Tuning a nanobody against a HigB toxin

The target was a bacterial HigB family toxin from a type II toxin-antitoxin system.

Target sequence: MRIIAWSTLAAYVEGHPETAVPLTRWRTLLRAAKWASMDDVRRAAPNATVLNAERVKFEVAGGKHRLIVVIDFGRQIAFVKFIGTHGEYDKIDALTVSRF

Starting nanobody, numbered sequentially along the chain: QVQLVESGGGLVQAGGSLRLSCAASGRTSSIAIVGWFRQAPGKEREFVAAIRWRGGNTYYADSVKGRFTISRDNAKNTVYLQMNSLKPEDTAVYYCAATDLLTSLYSTTELYEYWGQGTQVTVSS

A model of the two together, with the target as the first chain:
């Protein structure tokens, strides 16, 4: 599926070098994925937590960072809504955040 | 959607020089770092040199420092590897690679998304 936008995550890597390898692996997973439902997400991604019908949280770099995406299964697009530290994640509403 | 094409490989005697080219096309504005890697038969790919696409900072493996120079032609979207004082141990397939990540992990092959086909460099004694 397509990622909108990877450039947001690439910019985050610049400030958080420990995220380079795990976000590269996440991009590889997402680009190859053809998920039709949240059950497919749960089977494929052990670091994922399904938040609702459209939102998924991923733990990154040993859980030090959180990534939230909205998945459009019909269009095969993952929209990046949040990337931040564990502490930043605790301060936002994961179900509504739209930082990007 | 970046394509990389290497050229300039060949056979050269020890002490000689070669200049490798890496021509980039497609979404070249997304490139953050271009690296050169090499692989000798029976060995893993090893880092040779890297250059930041913007700003032009350069990095070298210890084994090539002072002999190899990486550079970029901004007008041509092309990265060069000038290889001087070549040794038989420099014999390998040389690969150009690109990443859109700006990172100090420039020697880590996993971080490079785009790879060229490779060009053979053979240094005879």

Every structure and binding outcome here was predicted by computer, and none was measured.

Design 1. The modeled complex suggested that swapping the nanobody's aspartate 100 to glycine and leucine 105 to asparagine greatly loosened binding. In the starting design, Asp100 of the CDR3 loop hydrogen-bonded to the target's Trp6 and formed a salt bridge with its Arg27, while Leu105 only grazed. No reliable pose emerged, perhaps because glycine could replace neither interaction.

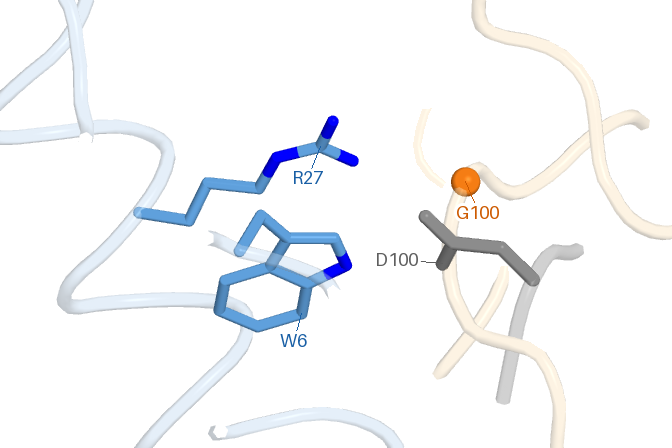
Aspartate 100 to glycine near the target's Trp6 and Arg27, with old side chains gray, new ones orange and target residues blue. Throughout, dashed lines are the polar contacts of just the one model drawn; the text follows the consensus of the predictions, so the two can differ.

Design 2. Given glutamate 110 to asparagine and leucine 111 to isoleucine, predicted binding dropped steeply. Glu110 had paired with the target's Arg25, and Leu111 had rested on its Ala20, Val21 and Thr24. The variant's placement was uncertain. Neutral asparagine cannot form a salt bridge, a plausible cost, though the swaps were not separated.

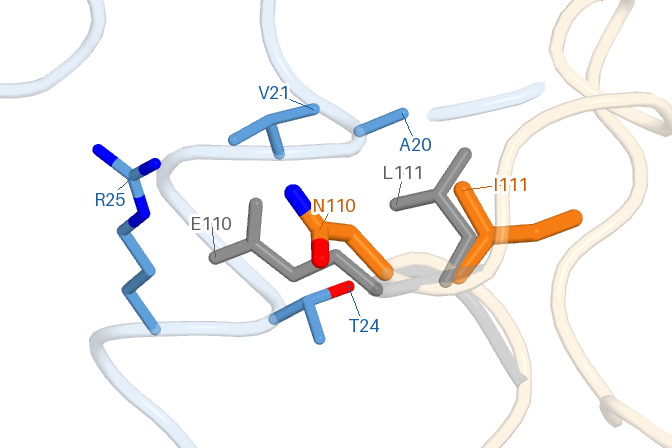
Glutamate 110 to asparagine and leucine 111 to isoleucine, laid onto the earlier pose near the target's Ala20, Val21, Thr24 and Arg25.

Design 3. Applied to the starting design, leucine 102 to asparagine and leucine 105 to valine favored binding in the model. Asn102 still lay against the target's Glu14, arguably a better neighbor for an amide, and Val105 skimmed its Pro17. Thr103 gained packing on the target's Ala20, Glu110 shifted its packing from Arg25 to Val21, and Leu111 eased off Val21. This became the current lead.

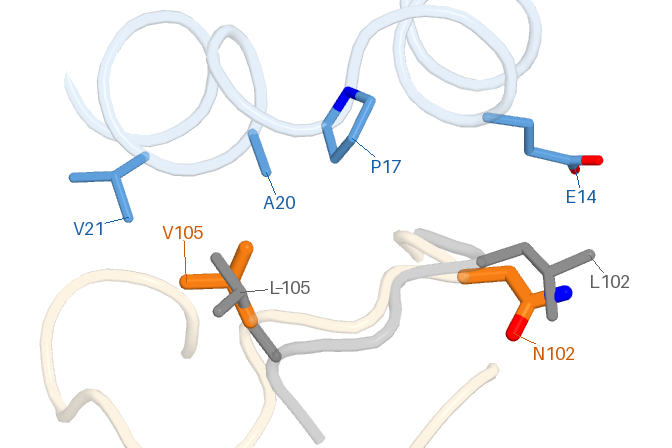
Leucine 102 to asparagine and leucine 105 to valine near the target's Glu14, Pro17, Ala20 and Val21.

Design 4. Following aspartate 100 to tyrosine and glutamate 113 to aspartate, the predicted complex was far less stable, with no dependable pose. Both original acids had paired with the target's Arg27, and Glu113 also reached its Arg31. Tyrosine put an uncharged ring in place of Asp100, which may have mattered more than shortening the other acid.

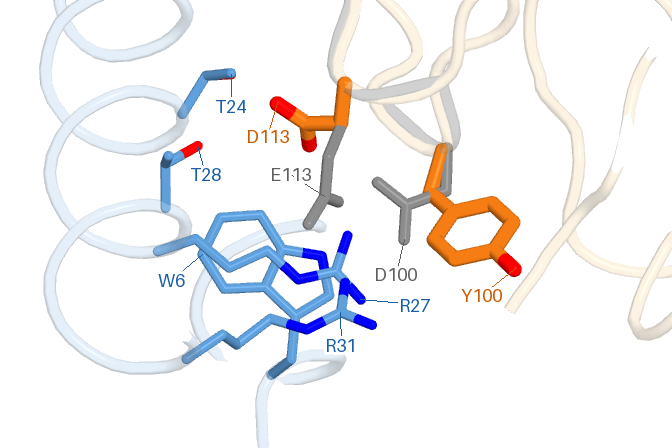
Aspartate 100 to tyrosine and glutamate 113 to aspartate, laid onto the earlier pose near the target's Trp6, Arg27 and Arg31.

Design 5. Modeling suggested that leucine 101 to threonine and tyrosine 114 to tryptophan loosened binding considerably. Leu101 had nestled among the target's Trp6, Ala10, Val13 and Ala20, and Tyr114 had hydrogen-bonded to its Arg31. The new contacts could not be determined, but small, polar threonine seemed ill suited to that hydrophobic patch.

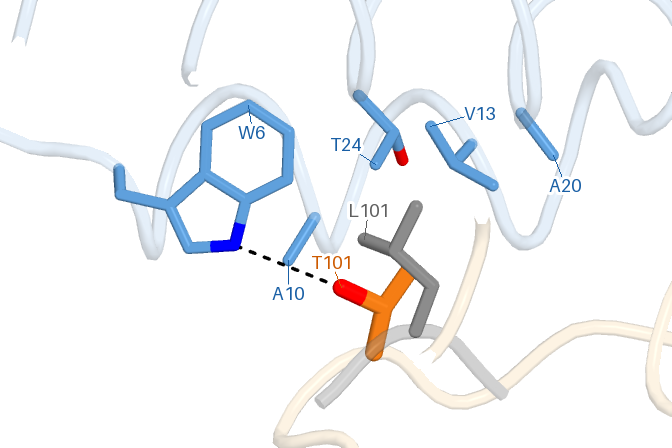
Leucine 101 to threonine near the target's Trp6, Ala10, Val13 and Ala20.

Design 6. With aspartate 100 to methionine and leucine 101 to threonine, expected binding fell sharply, and the nanobody had no convincing placement. These swaps removed both the charge facing the target's Arg27 and the leucine covering its hydrophobic patch. Either loss might have been enough.

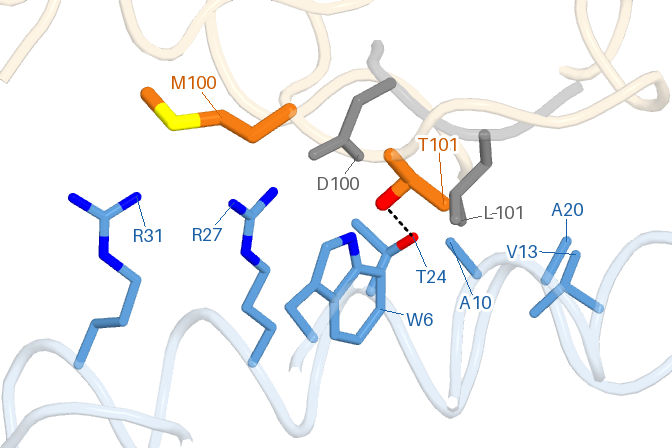
Aspartate 100 to methionine and leucine 101 to threonine near the target's Trp6, Ala10, Val13 and Arg27.

Design 7. Applied to the current lead, threonine 108 to asparagine was predicted to favor binding. Threonine had only brushed the target's Val21, whereas asparagine packed against it, perhaps because its side chain reaches farther. This lone swap was carried forward.

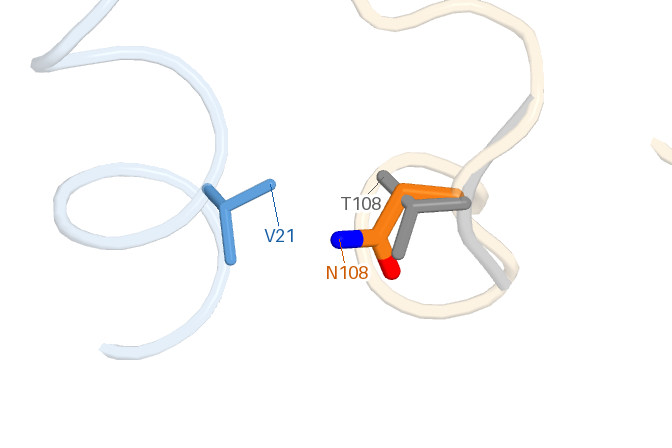
Threonine 108 to asparagine beside the target's Val21.

Design 8. After serine 104 to valine and leucine 111 to isoleucine, the computed complex was more stable. Two glancing contacts became packing contacts, Val104 on the target's Pro17 and Ile111 on its Ala20. Asn102 also gained a hydrogen bond to the target's Glu14. The branched hydrocarbon side chains seemed to suit these small nonpolar surfaces, and both were kept. Isoleucine's presence here also cast suspicion on the Glu110 swap in design 2.

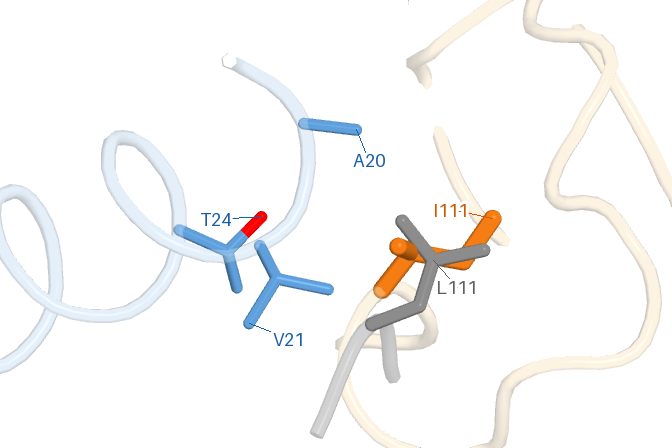
Leucine 111 to isoleucine near the target's Ala20, Val21 and Thr24.

Design 9. The model indicated that leucine 101 to phenylalanine and glutamate 110 to aspartate loosened binding greatly. Yet Phe101 kept leucine's contacts and added the target's Leu23 and Thr24, while Asp110 retained the salt bridge to its Arg25. Gln1 even gained a hydrogen bond to the target's Arg31, and Ile111 packed on its Val21. The contacts did not explain this result.

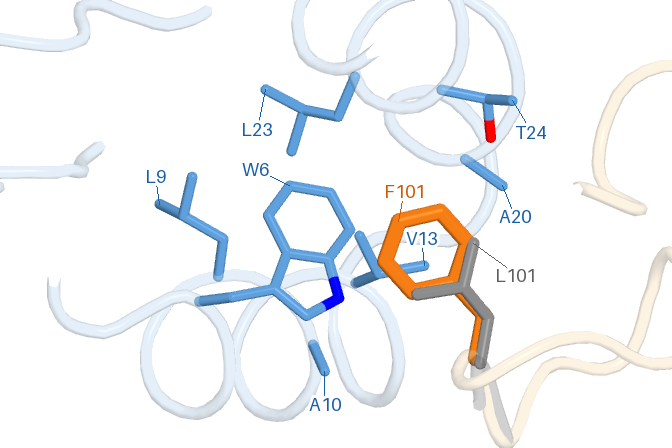
Leucine 101 to phenylalanine near the target's Trp6, Ala10, Val13, Ala20, Leu23 and Thr24.

Design 10. Given leucine 101 to methionine and valine 105 to tyrosine, predicted binding dropped a long way, leaving no trustworthy pose. Flexible methionine may have fitted the patch around the target's Trp6 less well than leucine. Alternatively, tyrosine may have been too bulky where Val105 had skirted the target's Pro17 and Ala20.

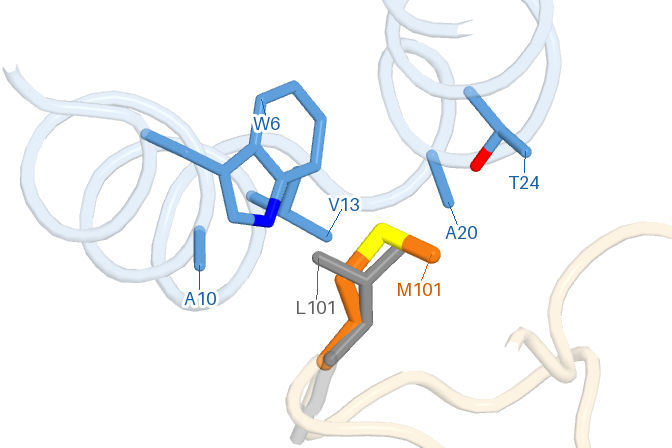
Leucine 101 to methionine near the target's Trp6, Ala10, Val13 and Ala20.

Design 11. Made on the current lead, valine 104 to phenylalanine and asparagine 108 to glycine strongly disfavored modeled binding. Val104 had packed on the target's Pro17, and Asn108 by then only lightly touched its Val21. With no clear pose, crowding by the ring and a floppier loop from glycine both remained possible causes.

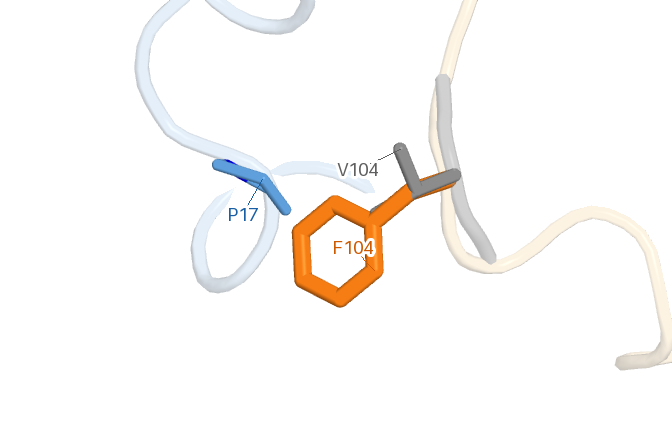
Valine 104 to phenylalanine, laid onto the earlier pose beside the target's Pro17.

Design 12. Following glutamate 110 to aspartate and glutamate 113 to glutamine, the complex was predicted to be much less stable, and its arrangement was unresolved. The swaps shortened the acid facing the target's Arg25 and neutralized the one facing its Arg27 and Arg31. Asp110 had also appeared in design 9, hinting that glutamate's length mattered.

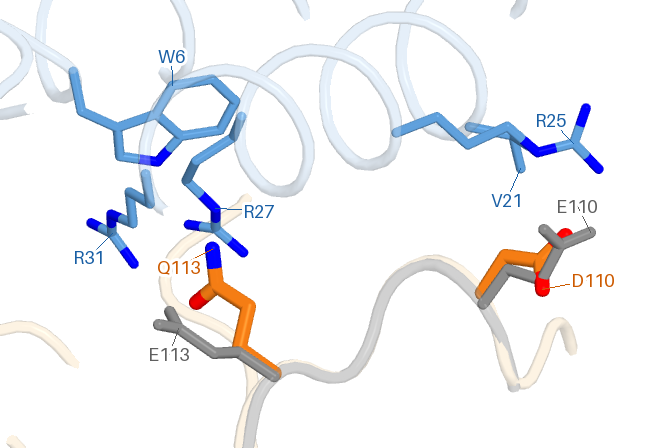
Glutamate 110 to aspartate and glutamate 113 to glutamine, laid onto the earlier pose near the target's Arg25, Arg27 and Arg31.

Design 13. The calculations suggested that valine 105 to leucine and isoleucine 111 to threonine loosened binding drastically, with no credible pose. Leucine merely restored the starting residue at a marginal contact. The likelier cause was threonine, which brought a hydroxyl to where Ile111 had packed on the target's nonpolar Ala20.

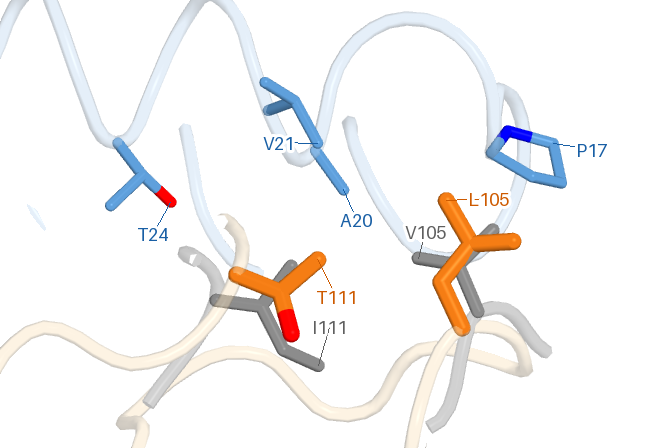
Valine 105 to leucine and isoleucine 111 to threonine near the target's Pro17, Ala20, Val21 and Thr24.

Design 14. With aspartate 100 to phenylalanine and valine 105 to glycine, computed binding fell steeply, and the nanobody could not be reliably placed. Val105 had made little contact, but phenylalanine could reproduce neither of Asp100's polar links to the target's Trp6 and Arg27. This echoed the earlier replacements of Asp100, although each had come with a second swap.

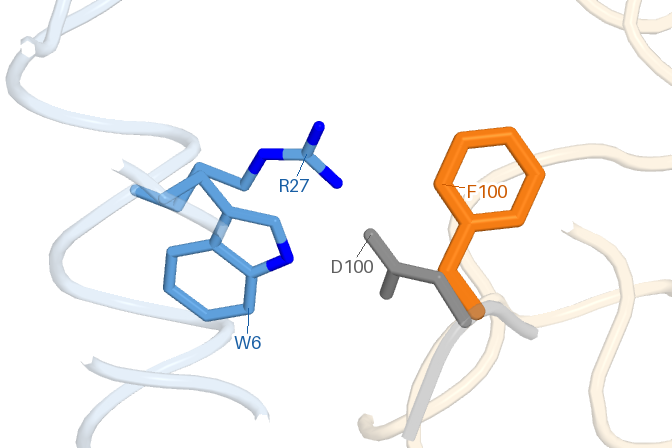
Aspartate 100 to phenylalanine near the target's Trp6 and Arg27.

Design 15. Applied to the current lead, glutamate 113 to leucine and tyrosine 114 to serine favored predicted binding. Leu113 gave up the salt bridges to the target's Arg27 and Arg31 and packed on its Thr24 instead. Position 114 had no consistent contact just before or after the swap. Nonpolar packing may have been worth more than those charge pairs, whose disruption now looked a weak explanation for designs 4 and 12. This became the current lead.

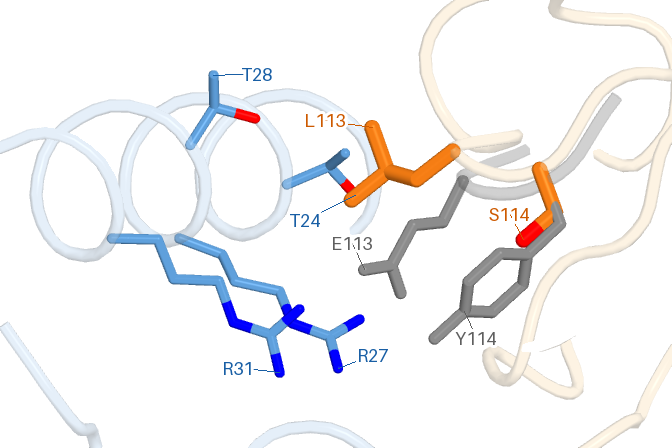
Glutamate 113 to leucine and tyrosine 114 to serine near the target's Thr24, Arg27 and Arg31.

Design 16. After leucine 101 to valine and asparagine 102 to serine, the modeled complex was far less stable. Val101 held the target's Trp6 and Val13 but lost its Ala10 and Ala20. Ser102 touched the target's Glu14 without the hydrogen bond. Both side chains seemed too short, even though Leu113 gained packing on the target's Arg27.

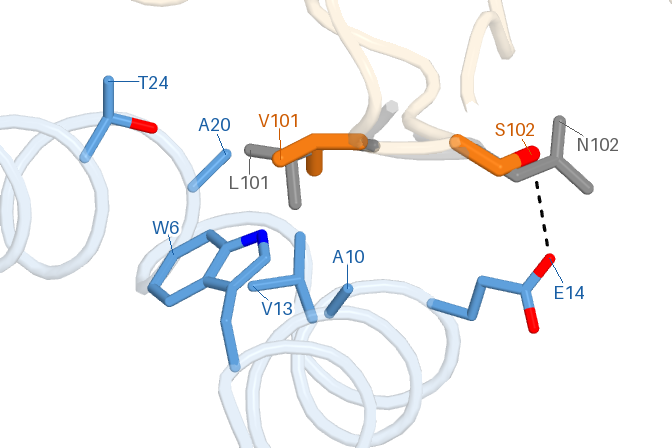
Leucine 101 to valine and asparagine 102 to serine near the target's Trp6, Ala10, Val13, Glu14 and Ala20.

Design 17. The modeled complex suggested that isoleucine 111 back to leucine loosened binding. Isoleucine had packed on the target's Ala20 and Val21, whereas leucine only grazed them and Thr24. Asn102 also lost its hydrogen bond to the target's Glu14. With just this swap, the comparison suggested that the position of one methyl branch helped seat the loop.

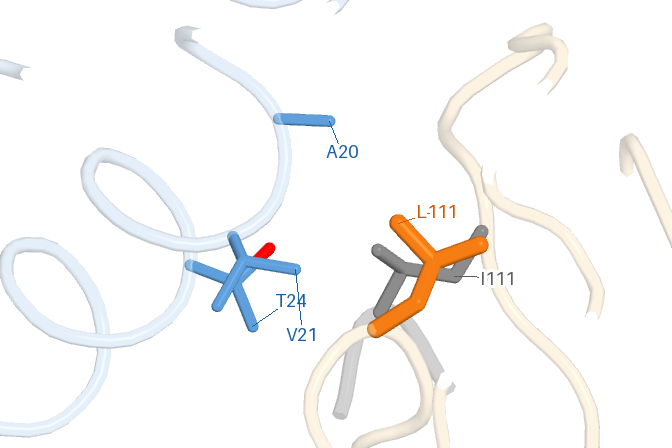
Isoleucine 111 to leucine near the target's Ala20, Val21 and Thr24.

Design 18. Given asparagine 102 to leucine and threonine 103 to serine, expected binding dropped sharply. Leu102 still packed on the target's Glu14 but could not hydrogen-bond to it. Ser103, lacking threonine's methyl group, traded packing on the target's Ala20 for faint contacts with its Val13, Pro17 and Ala20. Both losses may have contributed.

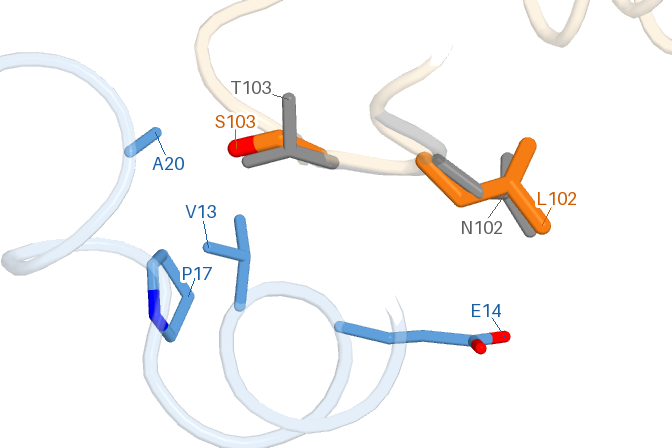
Asparagine 102 to leucine and threonine 103 to serine near the target's Val13, Glu14, Pro17 and Ala20.

Design 15 was the best overall, combining the swaps from designs 3, 7, 8 and 15. It had a confidently modeled interface and was predicted to bind far better than the start.

Final sequence: QVQLVESGGGLVQAGGSLRLSCAASGRTSSIAIVGWFRQAPGKEREFVAAIRWRGGNTYYADSVKGRFTISRDNAKNTVYLQMNSLKPEDTAVYYCAATDLNTVVYSNTEIYLSWGQGTQVTVSS

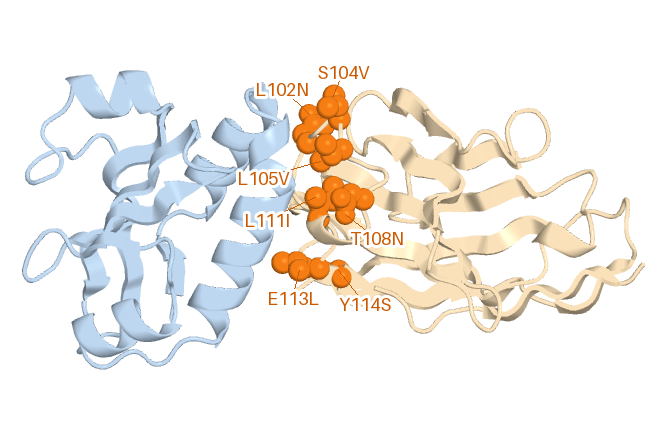
The final complex, with the target pale blue, the nanobody pale orange and side chains differing from the start as orange spheres.

The predictions favored a CDR3 loop that held the target's helices through three polar links: Asp100 to the target's Trp6 and Arg27, Asn102 to its Glu14, and Glu110 to its Arg25. Around these they favored modestly sized packing side chains, with Leu101 on the target's Trp6, Ala10, Val13 and Ala20, Thr103 on its Ala20, Val104 on its Pro17, Ile111 on its Ala20 and Val21, and Leu113 on its Thr24. Asparagine was preferred to threonine at the nanobody's position 108, and position 113 did not need an acid.

The changes to avoid, judged mostly from paired swaps, were removing the charge at 100, shortening or neutralizing Glu110, replacing Leu101, giving up the amide at 102, and putting aromatic rings at 104 or 105. At position 111, even leucine was predicted to be a poorer fit than isoleucine.